The binder covered a stretch near the start of the target chain, made up of two short β-strands and the loop that joins them. That surface offered backbone edges for hydrogen bonding, with mostly nonpolar side chains beside them. The target was a bacterial acetyltransferase, possibly a single domain of it, and the binder was a 65-residue minibinder. All structures and binding effects here were computed, not measured, and may be mistaken.

Target sequence: MDDAEIIIGNNVMFAPNVTISTAGHPVHPDLRHTQQQFSLPVIIEDGVWLGSGVIINPGVTIGKNSVIGAGSVVNRSIPPNVVAAGVPCRVLRDITDEDKNKYQIYTGQ

Starting binder sequence: MITLKIEGPFILGGKKFSSVTVEVDDKDEEVQVVRKSLDDPNKEYIIRFPKENGALKLEAEEKKN

The two are predicted to dock like this:
């Protein structure tokens, strides 16, 4: 009943097979085996581009304009204006003015 | 086909909606679903999932009439 919300900003782009979840179970088995469940909000700020197959875990914020590379599992918040990727997802670099010289930004395979 | 799974209530354009899973076929330019906002059961919204360059965007607008 108290499900946390997924807040989706303007101009967010979702490549194929993106999954966003706010619910999960505690890692510790004593808590999980008592059927405990948590719900944590997800915030995807304006202009974010989520690559193909990205999975967004509960409780993360993806900062404005950031790009999440294909196949990533985002288990912690990502600052704005970066390229991040991986399992688990980590910041790879800032988006900079040099990216204006690229006609195509490839963040997946 | 583009699949998007939003597994939880979501806020789009200031309106709260129940979870959604959509599939947009390669032949289609968008999918639309009609939902009542969780906050305002007297109004229906069209949630649009247009394809733009191989990705989906999300838009919601109040359904007229």

In the starting model, the binder's first strand paired with target residues N17 to I20 through the backbones of T3, K5 and E7. Binder P9 and I11 formed backbone hydrogen bonds with the other target strand, at I6 and I8. A binder loop, A55 to L58, lay along target M13 and F14. Each design was made from the current lead, initially the starting binder, and compared with it.

With G54→M introduced, the predicted affinity of the binder for the target held about steady. The loop glycine had only grazed target A15 and P16, and methionine did the same, so the added side chain apparently found little to grip. The replacement was not kept.

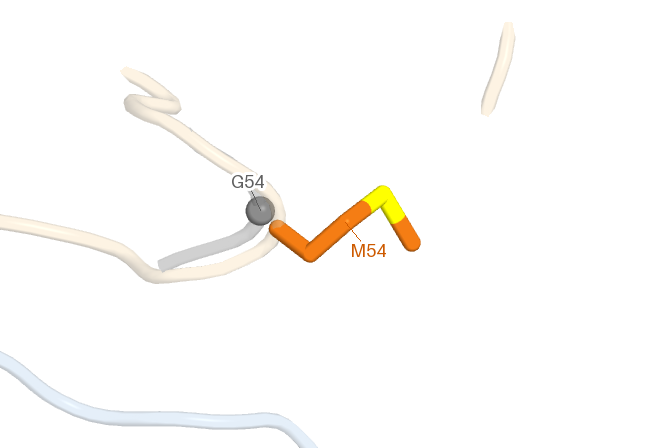
G54→M, with the old side chain in gray and the new one in orange; target residues, blue in close-ups, are too distant to be drawn here. Throughout, dashed lines are the polar contacts of just the one model drawn; the text follows the consensus of the predictions, so the two can differ.

With E7→I/I11→F, the modelled hold of the binder on the target loosened greatly. Binder E7 had rested against target T19 and S21 and hydrogen-bonded to S21, while binder I11 had lain against target E5 and I7. The new design could not be placed reliably on the target, so its contacts were unknown. Both paired segments had been altered at once, and neither replacement could be singled out.

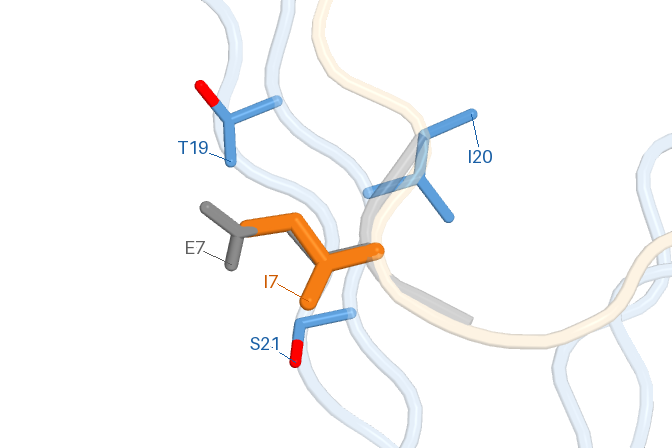
Binder E7→I beside target T19, I20 and S21.

The I11→W variant was predicted to be an impaired binder. Tryptophan kept the backbone bonds to target I6 and I8 and added a hydrogen bond to target E5, but gave up isoleucine's contact with target I7. Nearby, binder P9 lost touch with target E5, and binder L12 with target I8. The bulky ring probably disturbed a patch that suited a compact, β-branched side chain.

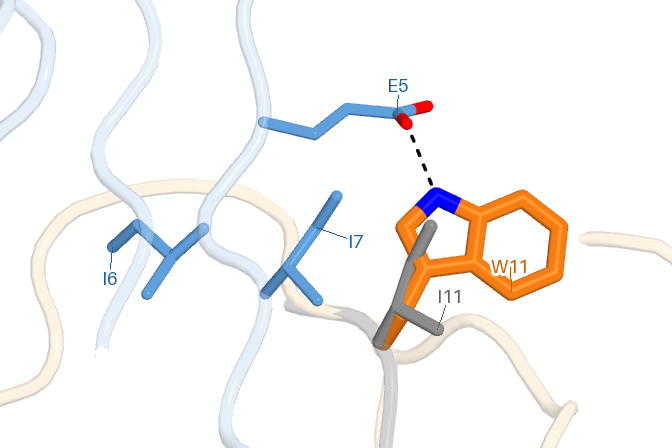
Binder I11→W with target E5, I6 and I7.

Computed binding after T3→M/F10→K was much weaker. Binder T3 had paired with the backbone of target N17 and V18, and binder F10 had covered target I6 and I8. No trustworthy arrangement of the new complex emerged. Putting a charge against two isoleucines was a plausible cause, although losing the strand-favoring threonine may also have mattered.

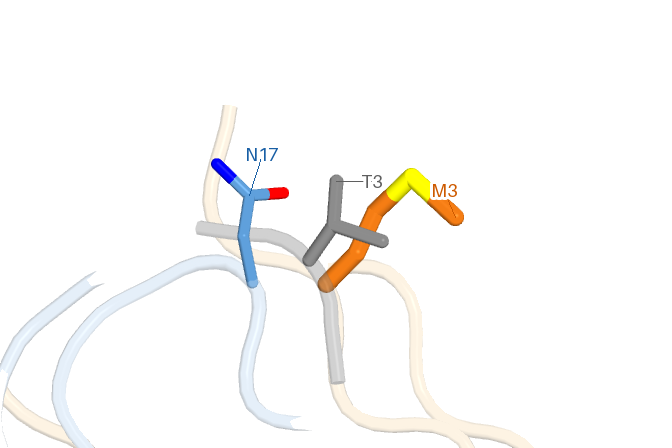
Binder T3→M next to target N17.

L56→K was a probable impairment, according to the prediction. Like leucine, lysine made a backbone hydrogen bond to target F14. Elsewhere, binder A55 gained contact with target A15, binder K57 with target N11, and binder T3 gained a backbone bond to target N17, while binder E7 came away from target T19. The added contacts brought no net benefit, and the starting binder remained the current lead.

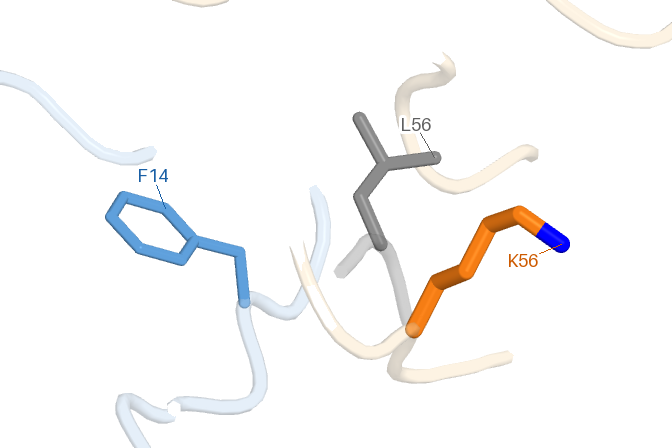
Binder L56→K beside target F14.

With M1→I/L56→M introduced, the predicted affinity fell. Binder residue 1 exchanged a glancing contact with target P16 for one with N17, and residue 56 kept its backbone bond to target F14. These small differences did not explain the loss.

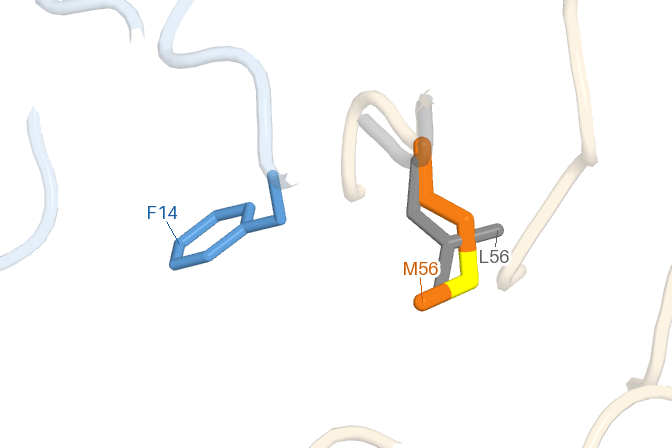
Binder L56→M beside target F14.

With I2→F/G54→L, the binder's computed hold was essentially unchanged. Phenylalanine sat against target P16 as isoleucine had, and leucine at binder position 54 only brushed target A15 and P16. The extra nonpolar bulk reached no new partners, and neither replacement was carried forward.

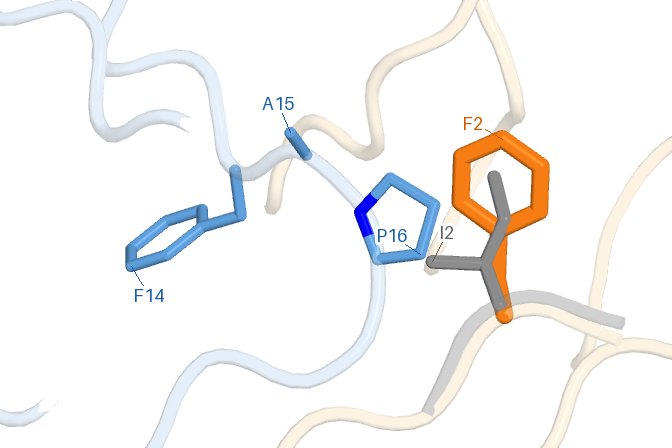
Binder I2→F near target F14, A15 and P16.

For the I2→M variant, the computed verdict was an improved binder. This residue, at the beginning of the binder's first strand, leaned on target P16 both before and after. A flexible, unbranched methionine may have fitted the proline ring more closely, though the contacts themselves showed no difference. This design became the current lead.

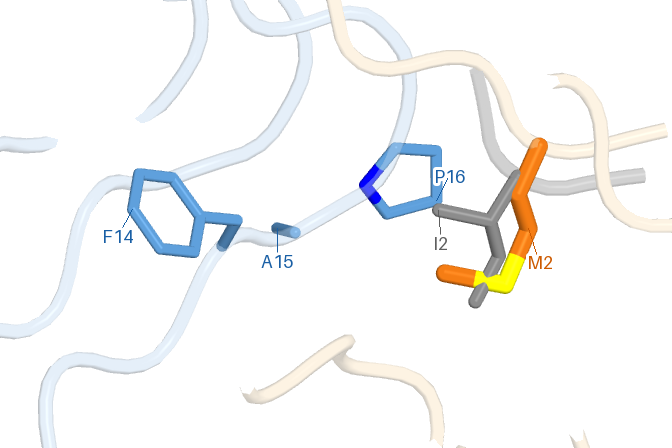
Binder I2→M near target F14, A15 and P16.

Binding after L56→M, this time on its own, was predicted to be weaker. The backbone bond to target F14 persisted, but binder E7 lost its contact with target T19, as it had with lysine at position 56. Leucine may have helped shape the binder loop in a way that these longer, more flexible side chains did not.

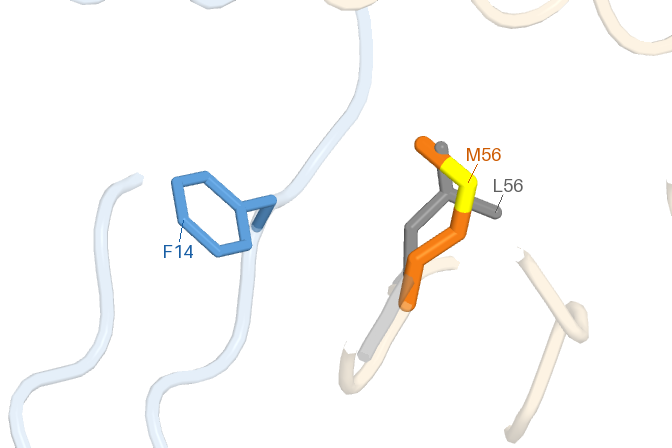
The binder's L56→M replacement, shown with target F14.

E7→L/D25→E was modelled as a probable improvement. Leucine at binder position 7 kept the backbone bond to target I20 and still lay across T19 and S21, giving up glutamate's hydrogen bond to S21. Binder residue 25, in a loop, had no lasting contact with the target in either form. Covering the threonine and serine with an uncharged side chain may have been worth more than the lost bond, but the two replacements were not tested separately. Both joined M2 in the current lead.

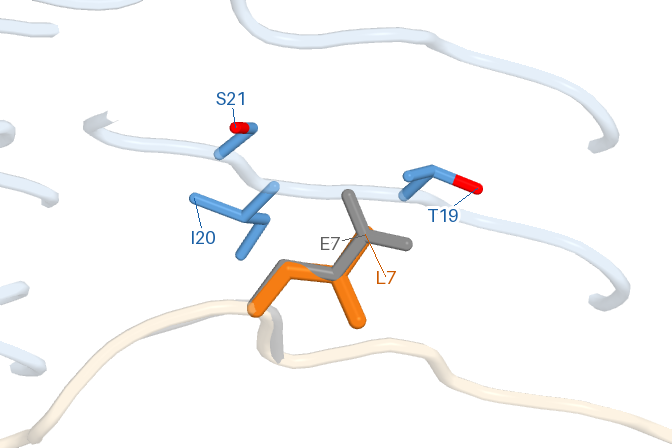
Binder E7→L beside target T19, I20 and S21.

With L4→I/K57→R introduced, the expected affinity fell sharply. Binder L4 had reached both F14 and V18 of the target, whereas isoleucine reached only F14. Arginine at binder position 57 met target N11 instead of M13, and binder T3 lost a hydrogen bond to target N17. Each replacement gave up a nonpolar partner, so either could have contributed.

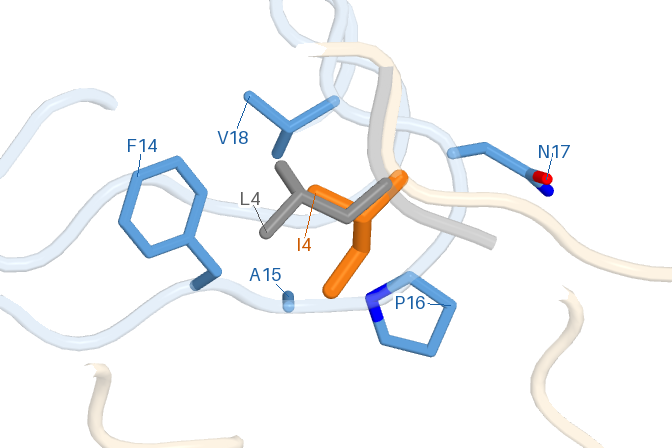
Binder L4→I with target residues F14 through V18.

With M2→L, the predicted hold on the target loosened. Leucine still touched target P16, so the loss was not evident from the contacts. Since leucine is also nonpolar and similar in size, methionine's advantage probably lay in its shape or reach. M2 stayed.

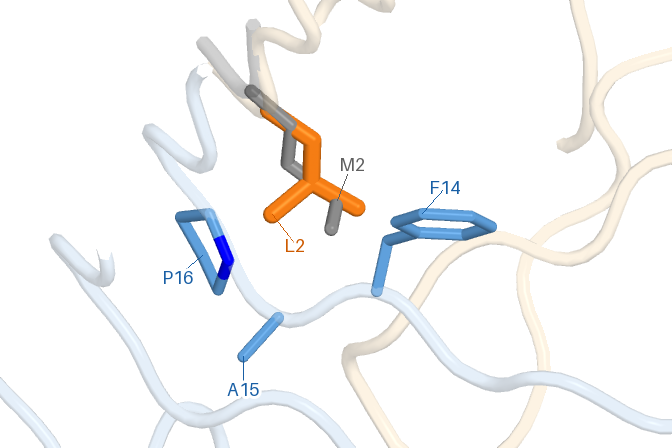
Binder M2→L near target F14, A15 and P16.

The L56→P variant was computed to be a severely impaired binder. Proline touched target F14, but the backbone hydrogen bond to that residue was gone. Binder A55 and K57 both left target M13, with A55 now meeting target N11, and binder L58 left target F14. Proline has no amide hydrogen to donate and restricts the backbone, which likely broke the pairing and displaced the loop.

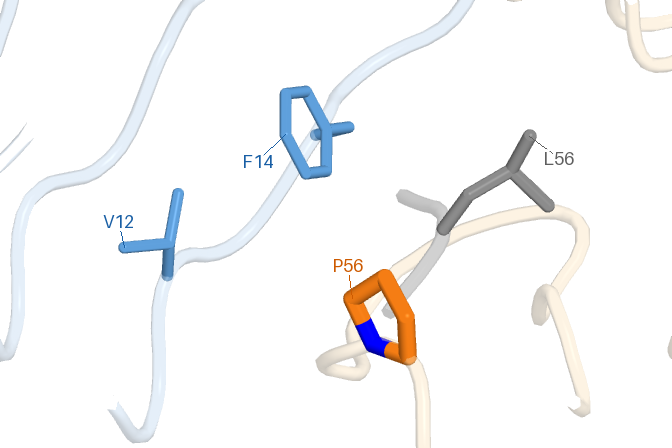
Binder L56→P with target V12 and F14, the old binder superimposed on the new pose.

Modelled binding after M2→I/L7→E was far weaker. These replacements restored the starting residues at both binder positions while leaving E25 in place. Isoleucine still met target P16, and glutamate regained its hydrogen bond to target S21. The result suggested that M2 and L7 together mattered more than that bond, and that E25 alone could not sustain the earlier gains.

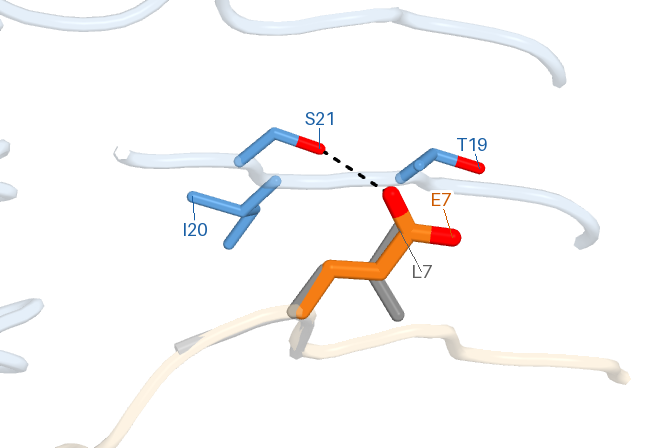
Binder L7→E beside target T19, I20 and S21.

K5→R came out of the prediction as a probable wash. Arginine preserved the backbone bonds to target V18 and I20 and the contact with T19. Either long, positively charged side chain seemed to serve at this point in the binder's first strand, and the current lead kept lysine.

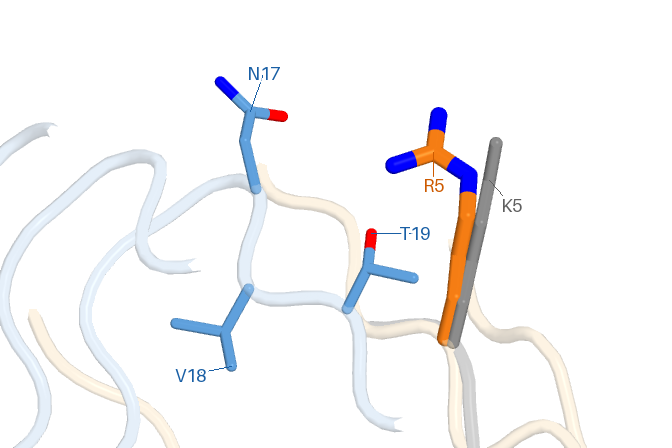
Binder K5→R with target N17, V18 and T19.

With L58→F introduced, the computed affinity dropped steeply. Leucine in this binder loop had rested on target F14. Phenylalanine did so too and also extended to target I8, while binder L12 lost its own contact with I8. The larger ring appeared to have crowded out a neighbor that was already well placed.

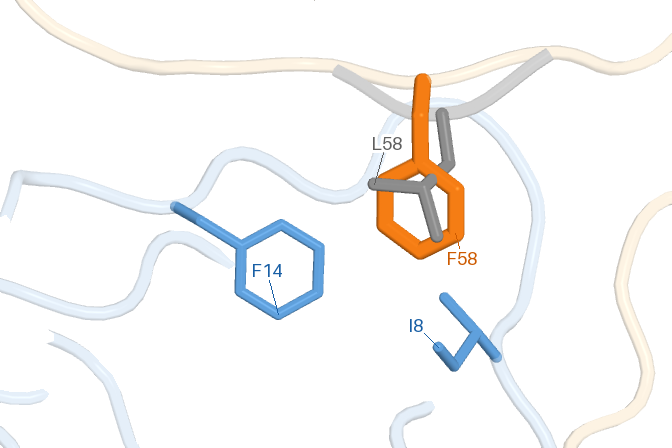
Binder L58→F with target I8 and F14.

With F10→Y, the binder's expected hold stayed much the same. Tyrosine, in the binder's second strand, covered target I6 and I8 just as phenylalanine had. The aromatic ring presumably did the work in both, with the hydroxyl merely tolerated. F10 was retained.

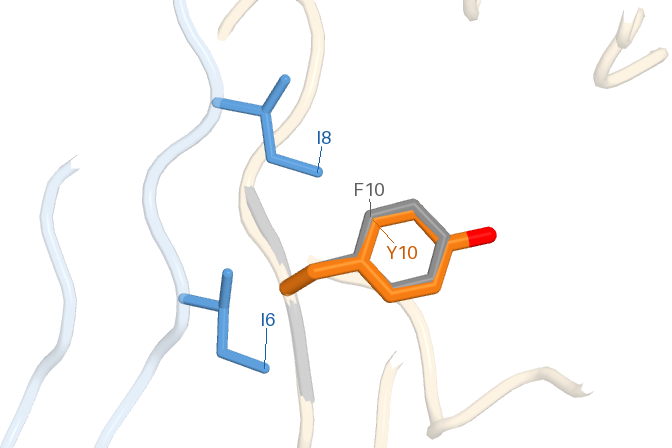
Binder F10→Y against target I6 and I8.

For the S37→D variant, the predicted verdict was an improved binder. Neither serine nor aspartate in this binder loop made persistent contact with the target, so the interface offered no explanation. An effect on the loop's conformation or the binder's overall charge was possible. D37 was carried into the current lead.

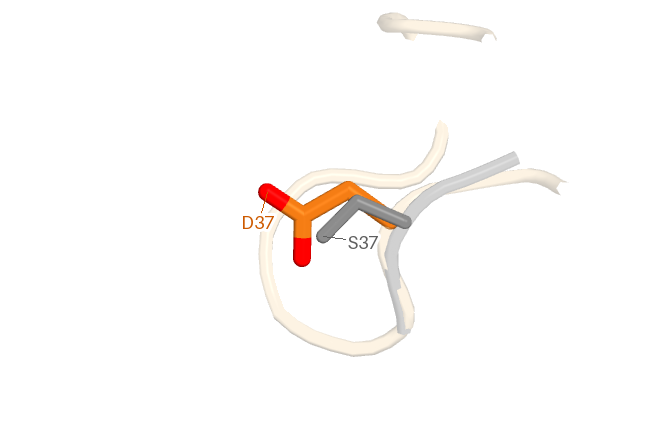
Binder S37→D, with no target residue near enough to be drawn.

Predicted binding after A60→V was about the same. This position, in a strand near the binder's C-terminus, had no sustained contact with the target as either alanine or valine. Valine generally favors strands, but it brought no evident benefit here and was not adopted.

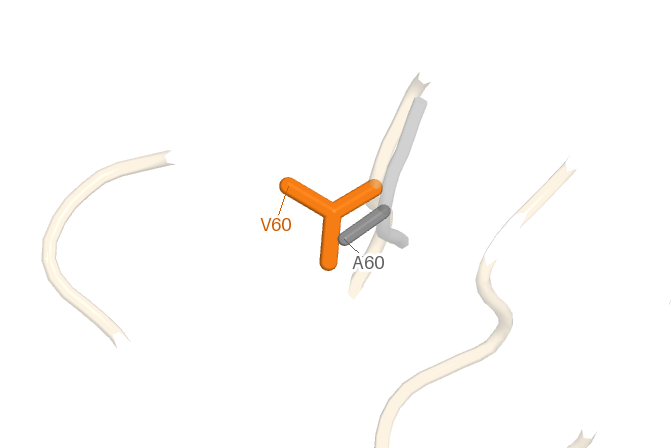
Binder A60→V, with no target residue within drawing distance.

The best design overall carried I2→M/E7→L/D25→E/S37→D. It was predicted to bind far better than the starting binder, and its interface was modelled with confidence.

Final binder sequence: MMTLKILGPFILGGKKFSSVTVEVEDKDEEVQVVRKDLDDPNKEYIIRFPKENGALKLEAEEKKN

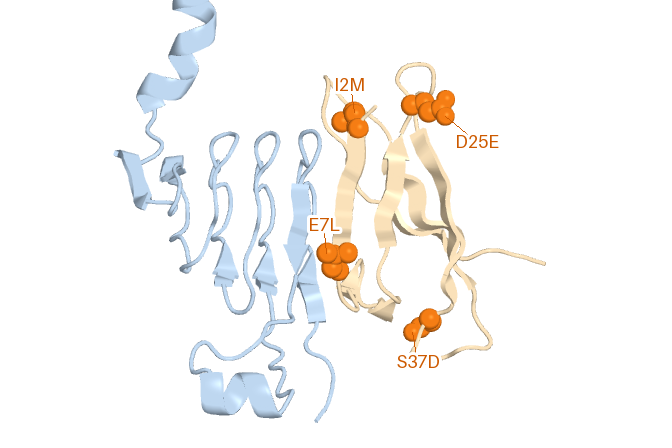
The whole final complex, with the target in pale blue, the binder in pale orange and the side chains that differ from the start as orange spheres.

The predictions favored a binder that paired with the target's backbone along three segments: binder T3, K5 and L7 with target N17, V18 and I20; binder P9 and I11 with target I6 and I8; and binder L56 with target F14. Nonpolar side chains filled in around these, with binder L4 on target F14 and V18, binder I6 on target I6, binder L12 on target I8 and binder L58 on target F14. Binder A55 and K57 covered target M13, and binder K16 formed a salt bridge with target E5.

Among the binder side chains tried, the models preferred methionine at position 2 against target P16, isoleucine at 11, and leucine at 56 and 58. Leucine at 7, over target T19 and S21, was favored in the company of E25, and aspartate at 37 helped without any steady target contact. Position 5 accepted lysine or arginine, position 10 accepted phenylalanine or tyrosine, and added bulk at 54 or 60 gained nothing. The predictions argued against large rings at 11 or 58, against proline above all at 56, and against combinations that put a charge at 10 or pulled positions 4 and 57 away from their nonpolar partners.